Side-chain requirements for a nanobody against a peptidase C39-like protein

The site considered here, on the peptidase C39-like domain-containing protein of Woeseia oceani, poses a mixed chemical problem. Its strands carry aromatic and aliphatic side chains among charged ones, and its loops are rich in aspartate and asparagine. A binder has to cover the nonpolar surface without leaving polar groups stripped of water and unpaired. All structures and outcomes below come from computation, and none reflects a measured affinity.

The target sequence, which may be a single domain of the protein, is: MTLNDATNFIKEPYMTVTIQPDIQMQELRSVPQGALIQYGTRYGFRVPDGNDSAGRCGMALYSPDCDLFEIVFGSIRESALSFAACAVVLDIDLSAPAMRISTVAPPKASLYMAHGRPMFVVTYTDDEDFCLLDVTNGDIMAPDYNPTWSFPKWRICIEDKSGKMTPLIERVTAE

The starting nanobody (VHH) is: EVQLVESGGGVVQPGGSLRLSCVASRILSGLSSFAWYRQTPGNQRDWLATISSRGEPFYADSVKGRFTVSRDNAKNTVYLQMNSLRPEDTALYYCRDFTNGYWGQGTLVTVSS

Folding the sequences together gives this model.
């Protein structure tokens, strides 16, 4: 049996071991805003904390079943896998063409270029309303009504030192 | 629940200035992002400006150069400085906390001679 670098590919599943670079379990309060995280079974980003109640940490979590990001609050004592020290890459798949749009669409996980930055539409729990997540820094922002672009296919990956990409979030639905 | 209270609205002549304030009833986290909107009767709310948790401002083209958004986290307050006001700026002005999705009740601005 030979151990191989599984960050490139999973071979026959049983003896390949690879150490993922710089993945850490961290308390939510210690994860910086904008960092990619895994909270429970969902991936997403640390965003600004919740209301003035002590102990609420903000996250925008991807829900594949609903094709959207949503705002979720966790306690400061909870932990998540943090990819803050990883090389995180937003990989846009242009096989589905970018679309010029004049308004942000209803809540969908398409990637938007708004305010000159890559953004996701994010919804609030129990609310029809939405906002934008700035992927570069984790800020939550008003919808951009200026002309912009929508990218229907994308993935968020971590990149190892060899340049191998491991996708953690994929939206691969063809338009 | 956070309450947002806007103030500083009033009646002003064209070309005049007003400074709106939005005060959070509880701790205004430096991590929260806030925006200003306005609404005229029968219309949707129009986005005007956003200030990020890090203090970075963004503006709608319609107000860029005339309006300035800012925040003072020590006072739990977000501001909108409005200069060179025009009759079409007459509206109910709202602030919004984007992390929690809360709206204020609004403050009325009337621009008329």
């Amino acid at each position: 049996m030979t151990l191989n670098d599984a960050t490139n590919f999973i071979k026959e599943p049983y003896m390949t071991v690879t150490i993922q670079p710089d993945i850490q379990m961290q308390e939510l309060r210690s994860v910086p805003q904008g960092a990619l995280i895994q909270y429970g079974t969902r991936y997403g980003f640390r965003v600004p904390d919740g209301n003035d109640s002590a102990g609420r940490c903000g996250m925008a979590l991807y829900s594949p079943d609903c094709d959207l990001f949503e705002i979720v609050f966790g306690s400061i004592r909870e932990s998540a896998l943090s990819f803050a020290a990883c090389a995180v890459v937003l990989d846009i798949d242009l096989s589905a063409p970018a679309m010029r749009i004049s308004t942000v669409a209803p809540p969908k996980a398409s990637l938007y270029m708004a305010h000159g930055r890559p953004m996701f539409v994010v919804t609030y729990t129990d609310d029809e309303d939405f906002c934008l997540l700035d992927v570069t820094n984790g800020d939550i922002m008003a919808p951009d009504y200026n002309p912009t672009w929508s990218f229907p296919k994308w993935r968020i990956c971590i990149e190892d030192k060899s340049g191998k990409m491991t996708p953690l979030i994929e939206r691969v639905t063809a338009e | 629940e956070v309450q947002l209270v806007e103030s500083g609205g009033g009646v002003v002549q064209p070309g005049g200035s007003l400074r709106l304030s939005c005060v959070a009833s509880r701790i205004l986290s430096g991590l929260s992002s806030f925006a200003w909107y306005r609404q005229t009767p029968g219309n949707q709310r129009d986005w005007l400006a956003t200030i990020s948790s890090r203090g970075e401002p963004f503006y709608a083209d319609s107000v860029k150069g005339r309006f300035t958004v800012s925040r003072d986290n020590a006072k739990n307050t977000v501001y909108l400085q409005m200069n060179s006001l025009r009759p079409e700026d007459t509206a109910l002005y709202y602030c919004r906390d984007f992390t929690n999705g809360y709206w204020g009740q609004g403050t009325l601005v009337t621009v008329s001679s």

Numbering runs sequentially along each chain and follows no antibody scheme. Each mutant is made from the incumbent, the best design so far, and compared with it. The first incumbent is the starting nanobody, which cannot be placed on the target with confidence.

One would expect the F98R mutant to bind more weakly than the incumbent. The mutation puts a positive charge in place of an aromatic ring in CDR3. Neither design has a dependable pose, so contacts cannot explain the loss.

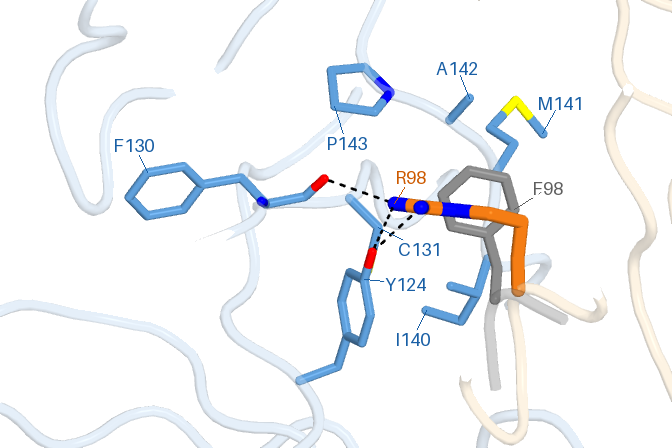
F98R is shown near target Y124, C131 and I140 to P143, with the old side chain gray, the new one orange and target residues blue. The close-ups each come from a single predicted structure, whose polar contacts are dashed; the discussion ignores those that don't recur across predictions.

The pair S33R and E56G is expected to weaken binding. It adds a positive charge to CDR1 and removes a negative one from CDR2. The binding mode remains uncertain, and the two effects cannot be separated.

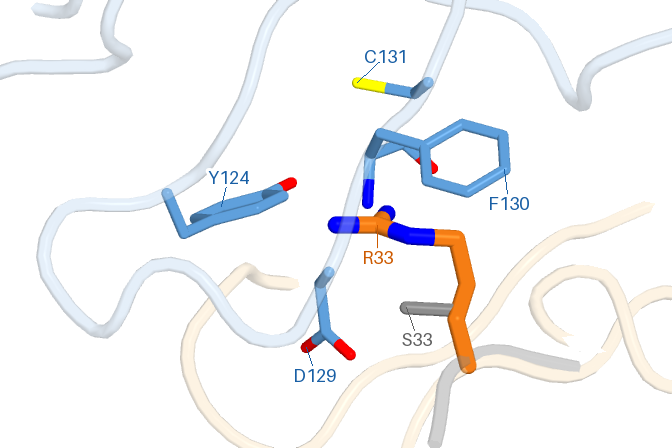
S33R is shown near target Y124 and D129 to C131, with the old binder overlaid on the new pose.

After S33Y, the binder is predicted to bind more loosely. The CDR1 side chain keeps a hydroxyl but becomes much larger. Bulk may be unwelcome here, although no reliable complex is available to check this.

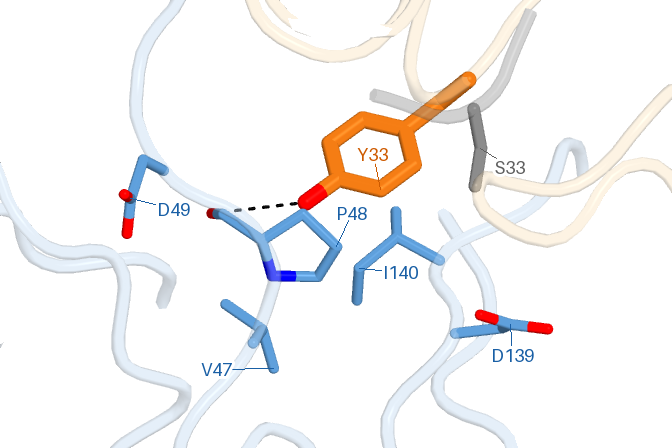
S33Y is shown with target V47 to D49, D139 and I140.

One would expect the R96K mutant to bind about as tightly as the incumbent. This conservative CDR3 exchange preserves the positive charge and leaves the pose unsettled. It is not carried forward.

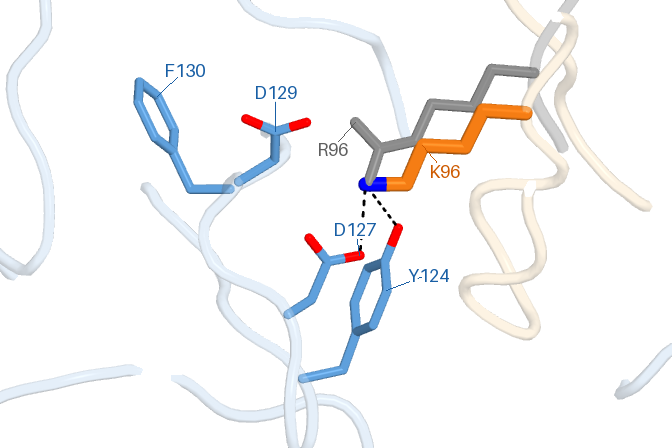
R96K is shown with target Y124, D127, D129 and F130.

Together, R26D and E56Y are expected to weaken binding. One reverses a charge in CDR1, and the other replaces a CDR2 acid with an aromatic ring. With placement still doubtful, no particular contact can be blamed.

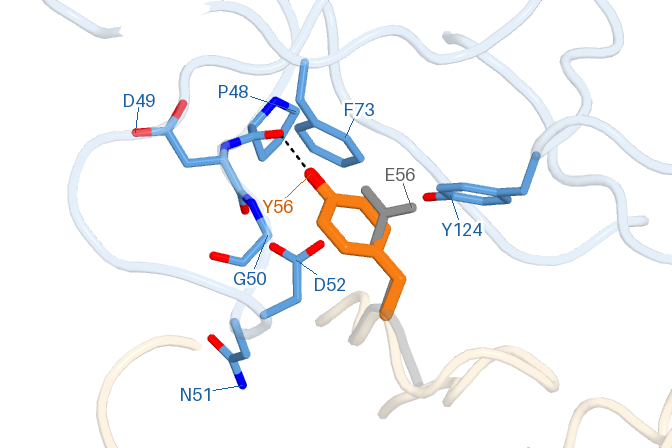
E56Y is shown near target P48 to D52, F73 and Y124, with the old binder overlaid on the new pose.

After S33H and R96G, the modelled binding is looser. CDR1 gains an imidazole ring, while CDR3 loses a charge and gains flexibility. The complex is again poorly defined, and either mutation could be responsible.

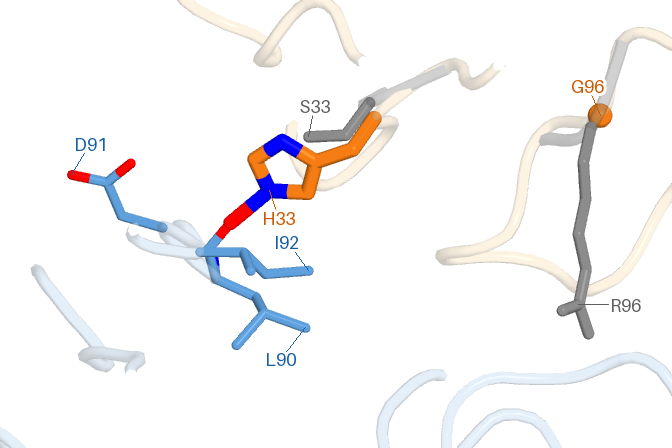
S33H and R96G are shown near target L90, D91 and I92, with the old binder overlaid on the new pose.

One would expect the F98Q mutant to bind less tightly than the incumbent. No trustworthy pose emerges, but glutamine and arginine both fare worse than phenylalanine, which suggests that position 98 prefers a nonpolar side chain.

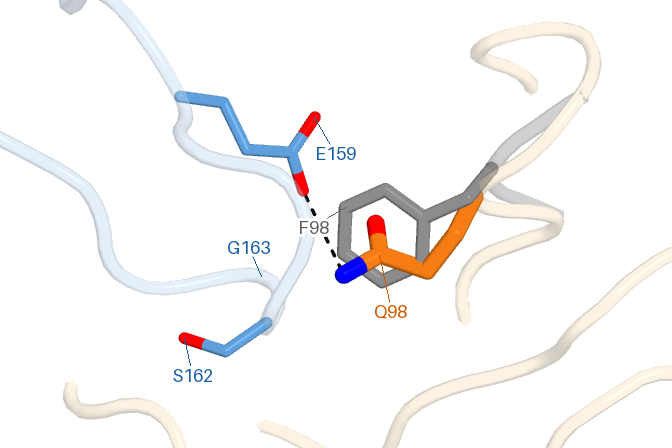
F98Q is shown near target E159, S162 and G163, with the old binder overlaid on the new pose.

N100Y is expected to improve binding, and this mutant becomes the incumbent. The nanobody now takes a well-defined position, with Y100 in CDR3 resting against target G50 and F73 and hydrogen bonding to the backbone of target N51. Tyrosine plausibly suits this boundary between strand and loop because it offers both a ring for nonpolar contact and a polar group.

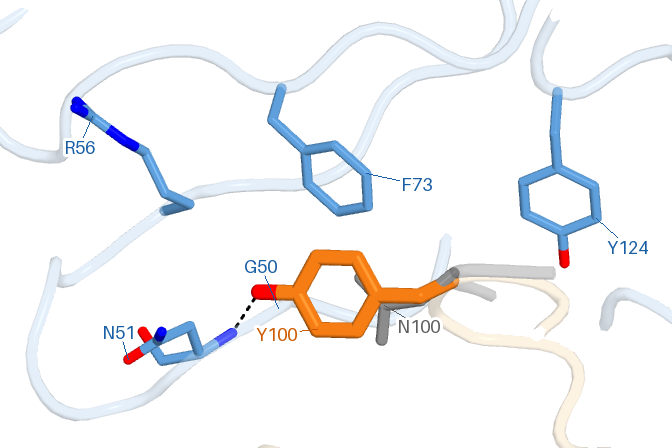
N100Y is shown with target G50, N51, R56, F73 and Y124.

After F98L, the binder is predicted to bind far more tightly, and the mutation is kept. Leucine retains the backbone hydrogen bond to target Y124 and the packing against target I140, M141 and A142, but gives up target C131. In CDR2, binder S52 gains packing and a hydrogen bond with target D139, and binder S53 gains a hydrogen bond to target Q33. Meanwhile, binder I27 leaves target N51, and binder Y100 loses its contacts with target G50 and N51. The smaller, still hydrophobic side chain may let the nanobody settle so that CDR2 engages more fully.

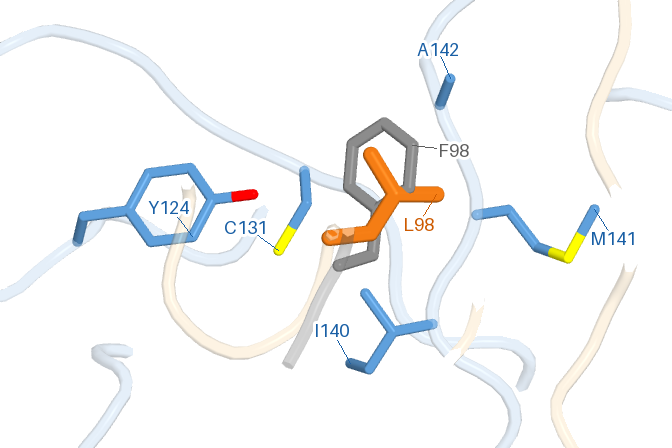
F98L is shown with target Y124, C131, I140, M141 and A142.

One would expect the F58Y mutant to bind more weakly than the incumbent. F58 in CDR2 lies against target H115 and M141, whereas tyrosine keeps only M141. The salt bridge from binder E56 to target R117 also disappears. In this background, the added hydroxyl appears to disturb the local fit.

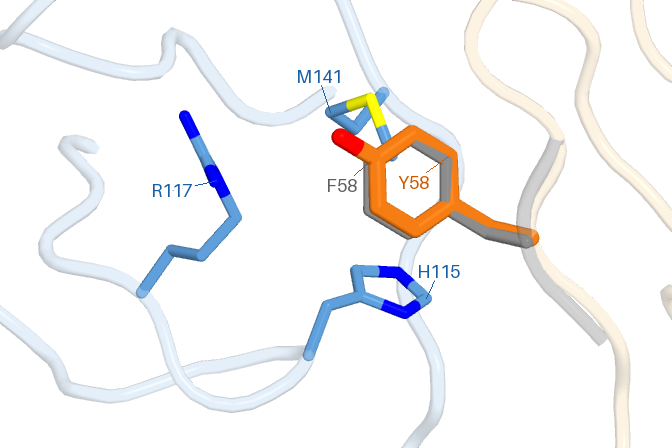
F58Y is shown with target H115, R117 and M141.

S53I is expected to weaken binding greatly. This CDR2 serine hydrogen bonds to target Q33 and D139 and sits against target P48, and with isoleucine the whole complex becomes uncertain. A branched hydrocarbon cannot replace the hydroxyl's bonds and probably crowds this polar spot.

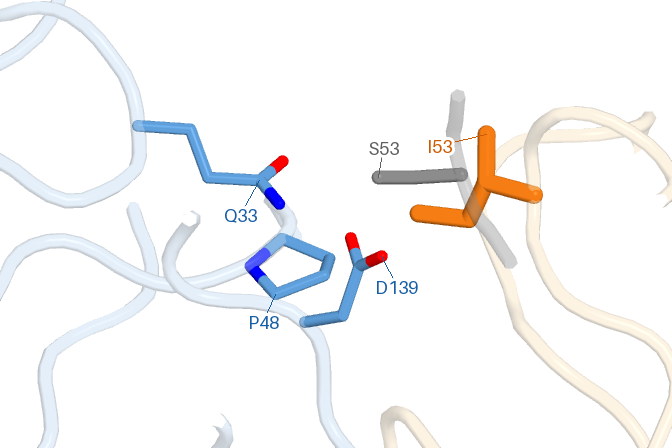
S53I is shown with target Q33, P48 and D139.

After G101R, the predicted binding is much looser. The CDR3 glycine only grazes target Y124, while arginine packs against target Y124 and D127 and forms a salt bridge with the latter. Binder L98 picks up target C131 and binder Y100 regains target G50, but W47 of the binder's framework loses target D144. The added contacts do not explain the result. Those with C131 and G50 were also present before F98L, so arginine may push the nanobody back toward a poorer seating.

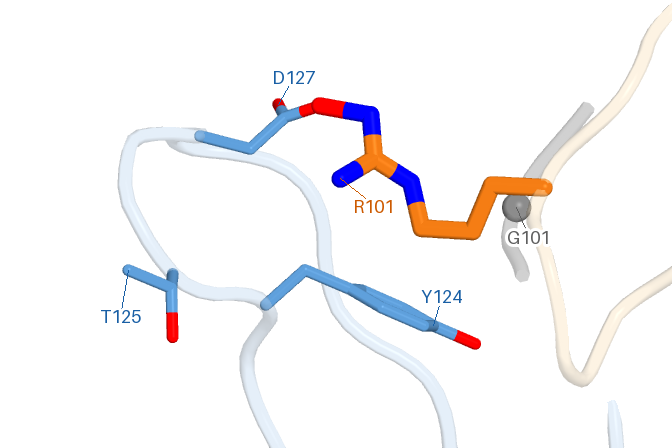
G101R is shown with target Y124, T125 and D127.

One would expect the mutant with R96V and Y100V to bind far more weakly than the incumbent. Beforehand, R96 forms a salt bridge with target D129, and Y100 lies against target D49, R56 and F73. Valine supplies neither a charge nor a broad ring, and the mutant has no reliable pose. The share of each CDR3 mutation in the loss is unknown.

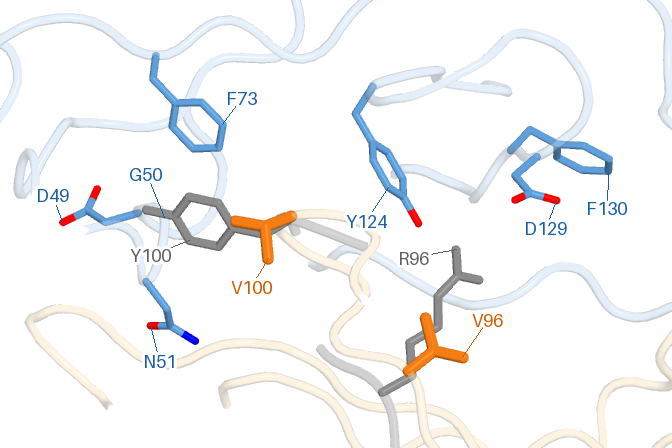
R96V and Y100V are shown with target D49 to N51, F73, Y124, D129 and F130.

L28G together with S32T is expected to improve binding, and both CDR1 mutations pass into the incumbent. L28 has no persistent partner, whereas G28 brushes target G50 and N51. S32 only skims target P48, D49 and G50, whereas T32 packs against D49. The extra methyl group may fill a small gap, and glycine may help CDR1 follow the target loop, but neither mutation is tested alone.

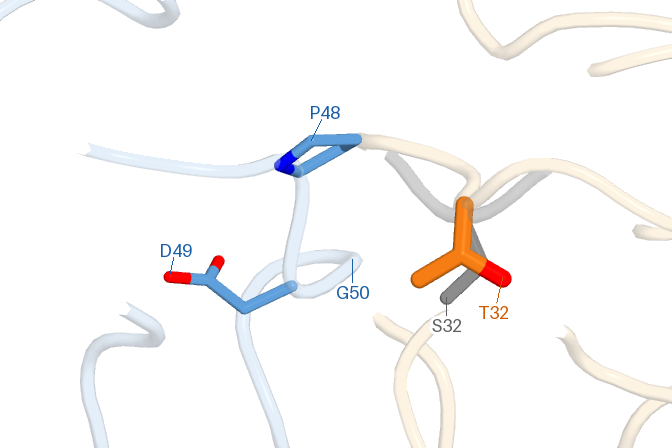
S32T is shown with target P48, D49 and G50.

After G28Y and F58M, the binder is predicted to hold the target more loosely. Y28 loses glycine's light contact with target G50 and N51. M58 keeps target H115 and M141 but not R117, and binder E56 now lies near the like charge of target D139. Lost packing and repulsion could both contribute, and the cost cannot be assigned to one mutation.

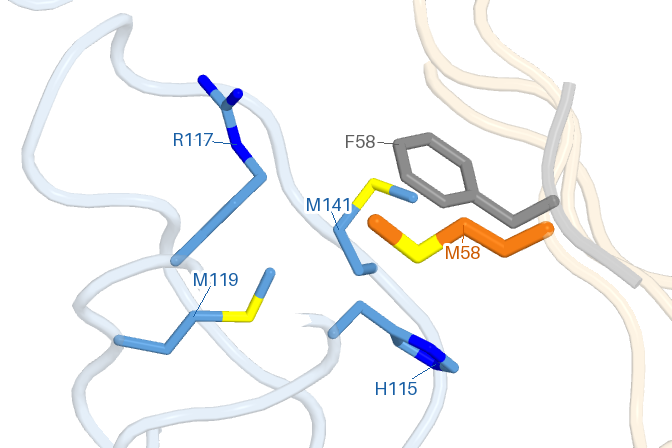
F58M is shown with target H115, R117, M119 and M141.

One would expect F58Y, now made alongside G28 and T32, to leave binding about as tight as the incumbent's. Tyrosine keeps target H115 and M141, while target R117 loses both its contact with the ring and its salt bridge to binder E56. Retention of H115 may explain why the mutation is milder than in the earlier background. The incumbent keeps F58.

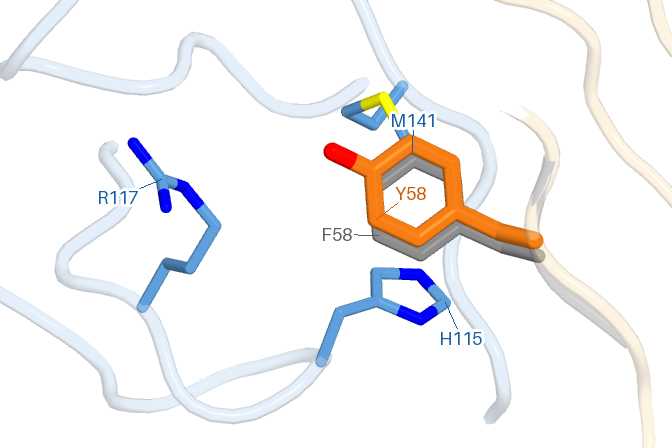
F58Y is shown beside target H115, R117 and M141.

The combination of F58A and R96D is expected to weaken binding severely. Alanine removes the ring that covers target H115, R117 and M141, and aspartate puts a negative charge where arginine paired with target D129. The nanobody can no longer be placed with confidence. Either mutation, or both, could account for this.

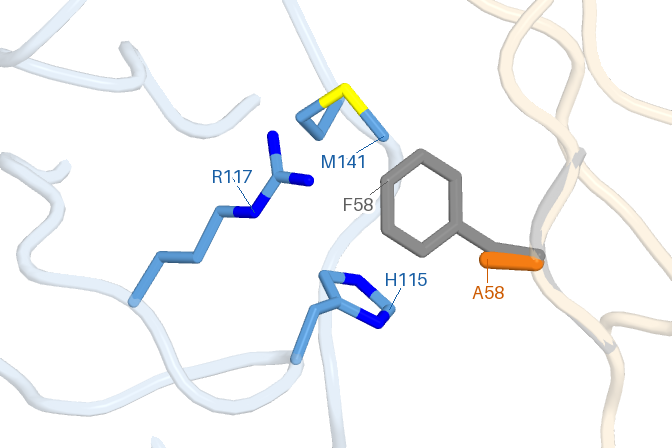
F58A is shown near target H115, R117 and M141, with the mutant overlaid on the earlier design's pose.

After R26L, the binder is predicted to bind much as before, and the mutation is not adopted. The CDR1 arginine makes only glancing contact with target D52, as leucine does with the target's own S53. Such a peripheral position probably contributes little with either side chain.

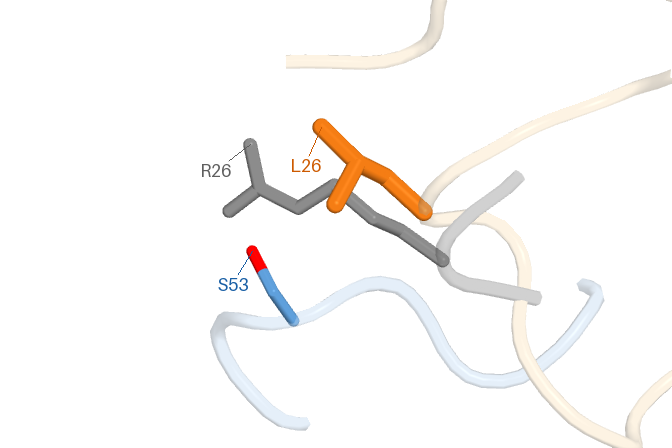
R26L is shown with target S53.

The best design overall carries L28G, S32T, F98L and N100Y. It has a confidently modelled interface and is predicted to bind far better than the starting nanobody.

Its sequence is: EVQLVESGGGVVQPGGSLRLSCVASRIGSGLTSFAWYRQTPGNQRDWLATISSRGEPFYADSVKGRFTVSRDNAKNTVYLQMNSLRPEDTALYYCRDLTYGYWGQGTLVTVSS

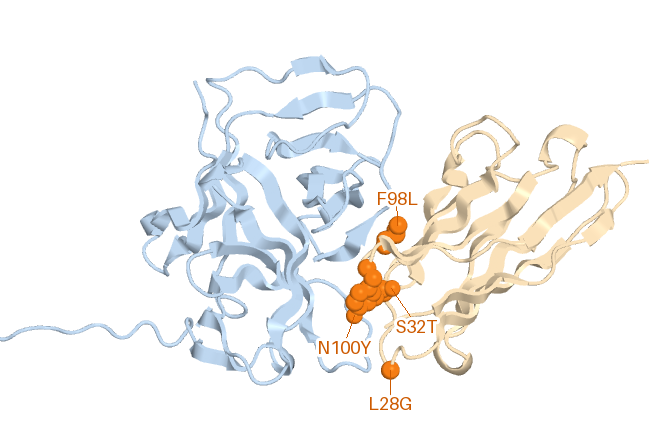
The whole final complex is shown with the target pale blue, the binder pale orange and the side chains that differ from the start as orange spheres.

For this target, the predictions favor a CDR3 that combines hydrophobic packing with well-placed polar groups. Leucine is the best residue tried at position 98, against target I140, M141 and A142. Tyrosine at 100 covers target D49 and F73 and hydrogen bonds to target D52 and the D49 backbone. Binder T99 meets target P48 and F73, and a positive charge at 96 pairs with target D129, although that charge is only ever removed alongside another mutation.

In CDR2, the predictions favor a small hydroxyl residue at 53, facing target Q33 and D139, with binder S52 and R54 also engaging D139. Phenylalanine at 58 spans target H115, R117 and M141, supported by the binder's E56 salt bridge to R117 and by packing from binder W47 and T50. In CDR1, glycine at 28 and threonine at 32 are favored as a pair beside the target's D49 to N51 loop, while binder S33 hydrogen bonds to the backbone of target I140.

The predictions disfavor polar or charged residues at 98, a branched hydrophobe at 53, arginine at 101 and, at least in the starting background, bulk at 33. Tyrosine at 58 is neutral at best. Overall, they favor fit over added contact: a smaller side chain at 98 brings a large predicted gain, whereas a new salt bridge at 101 comes with a large predicted loss.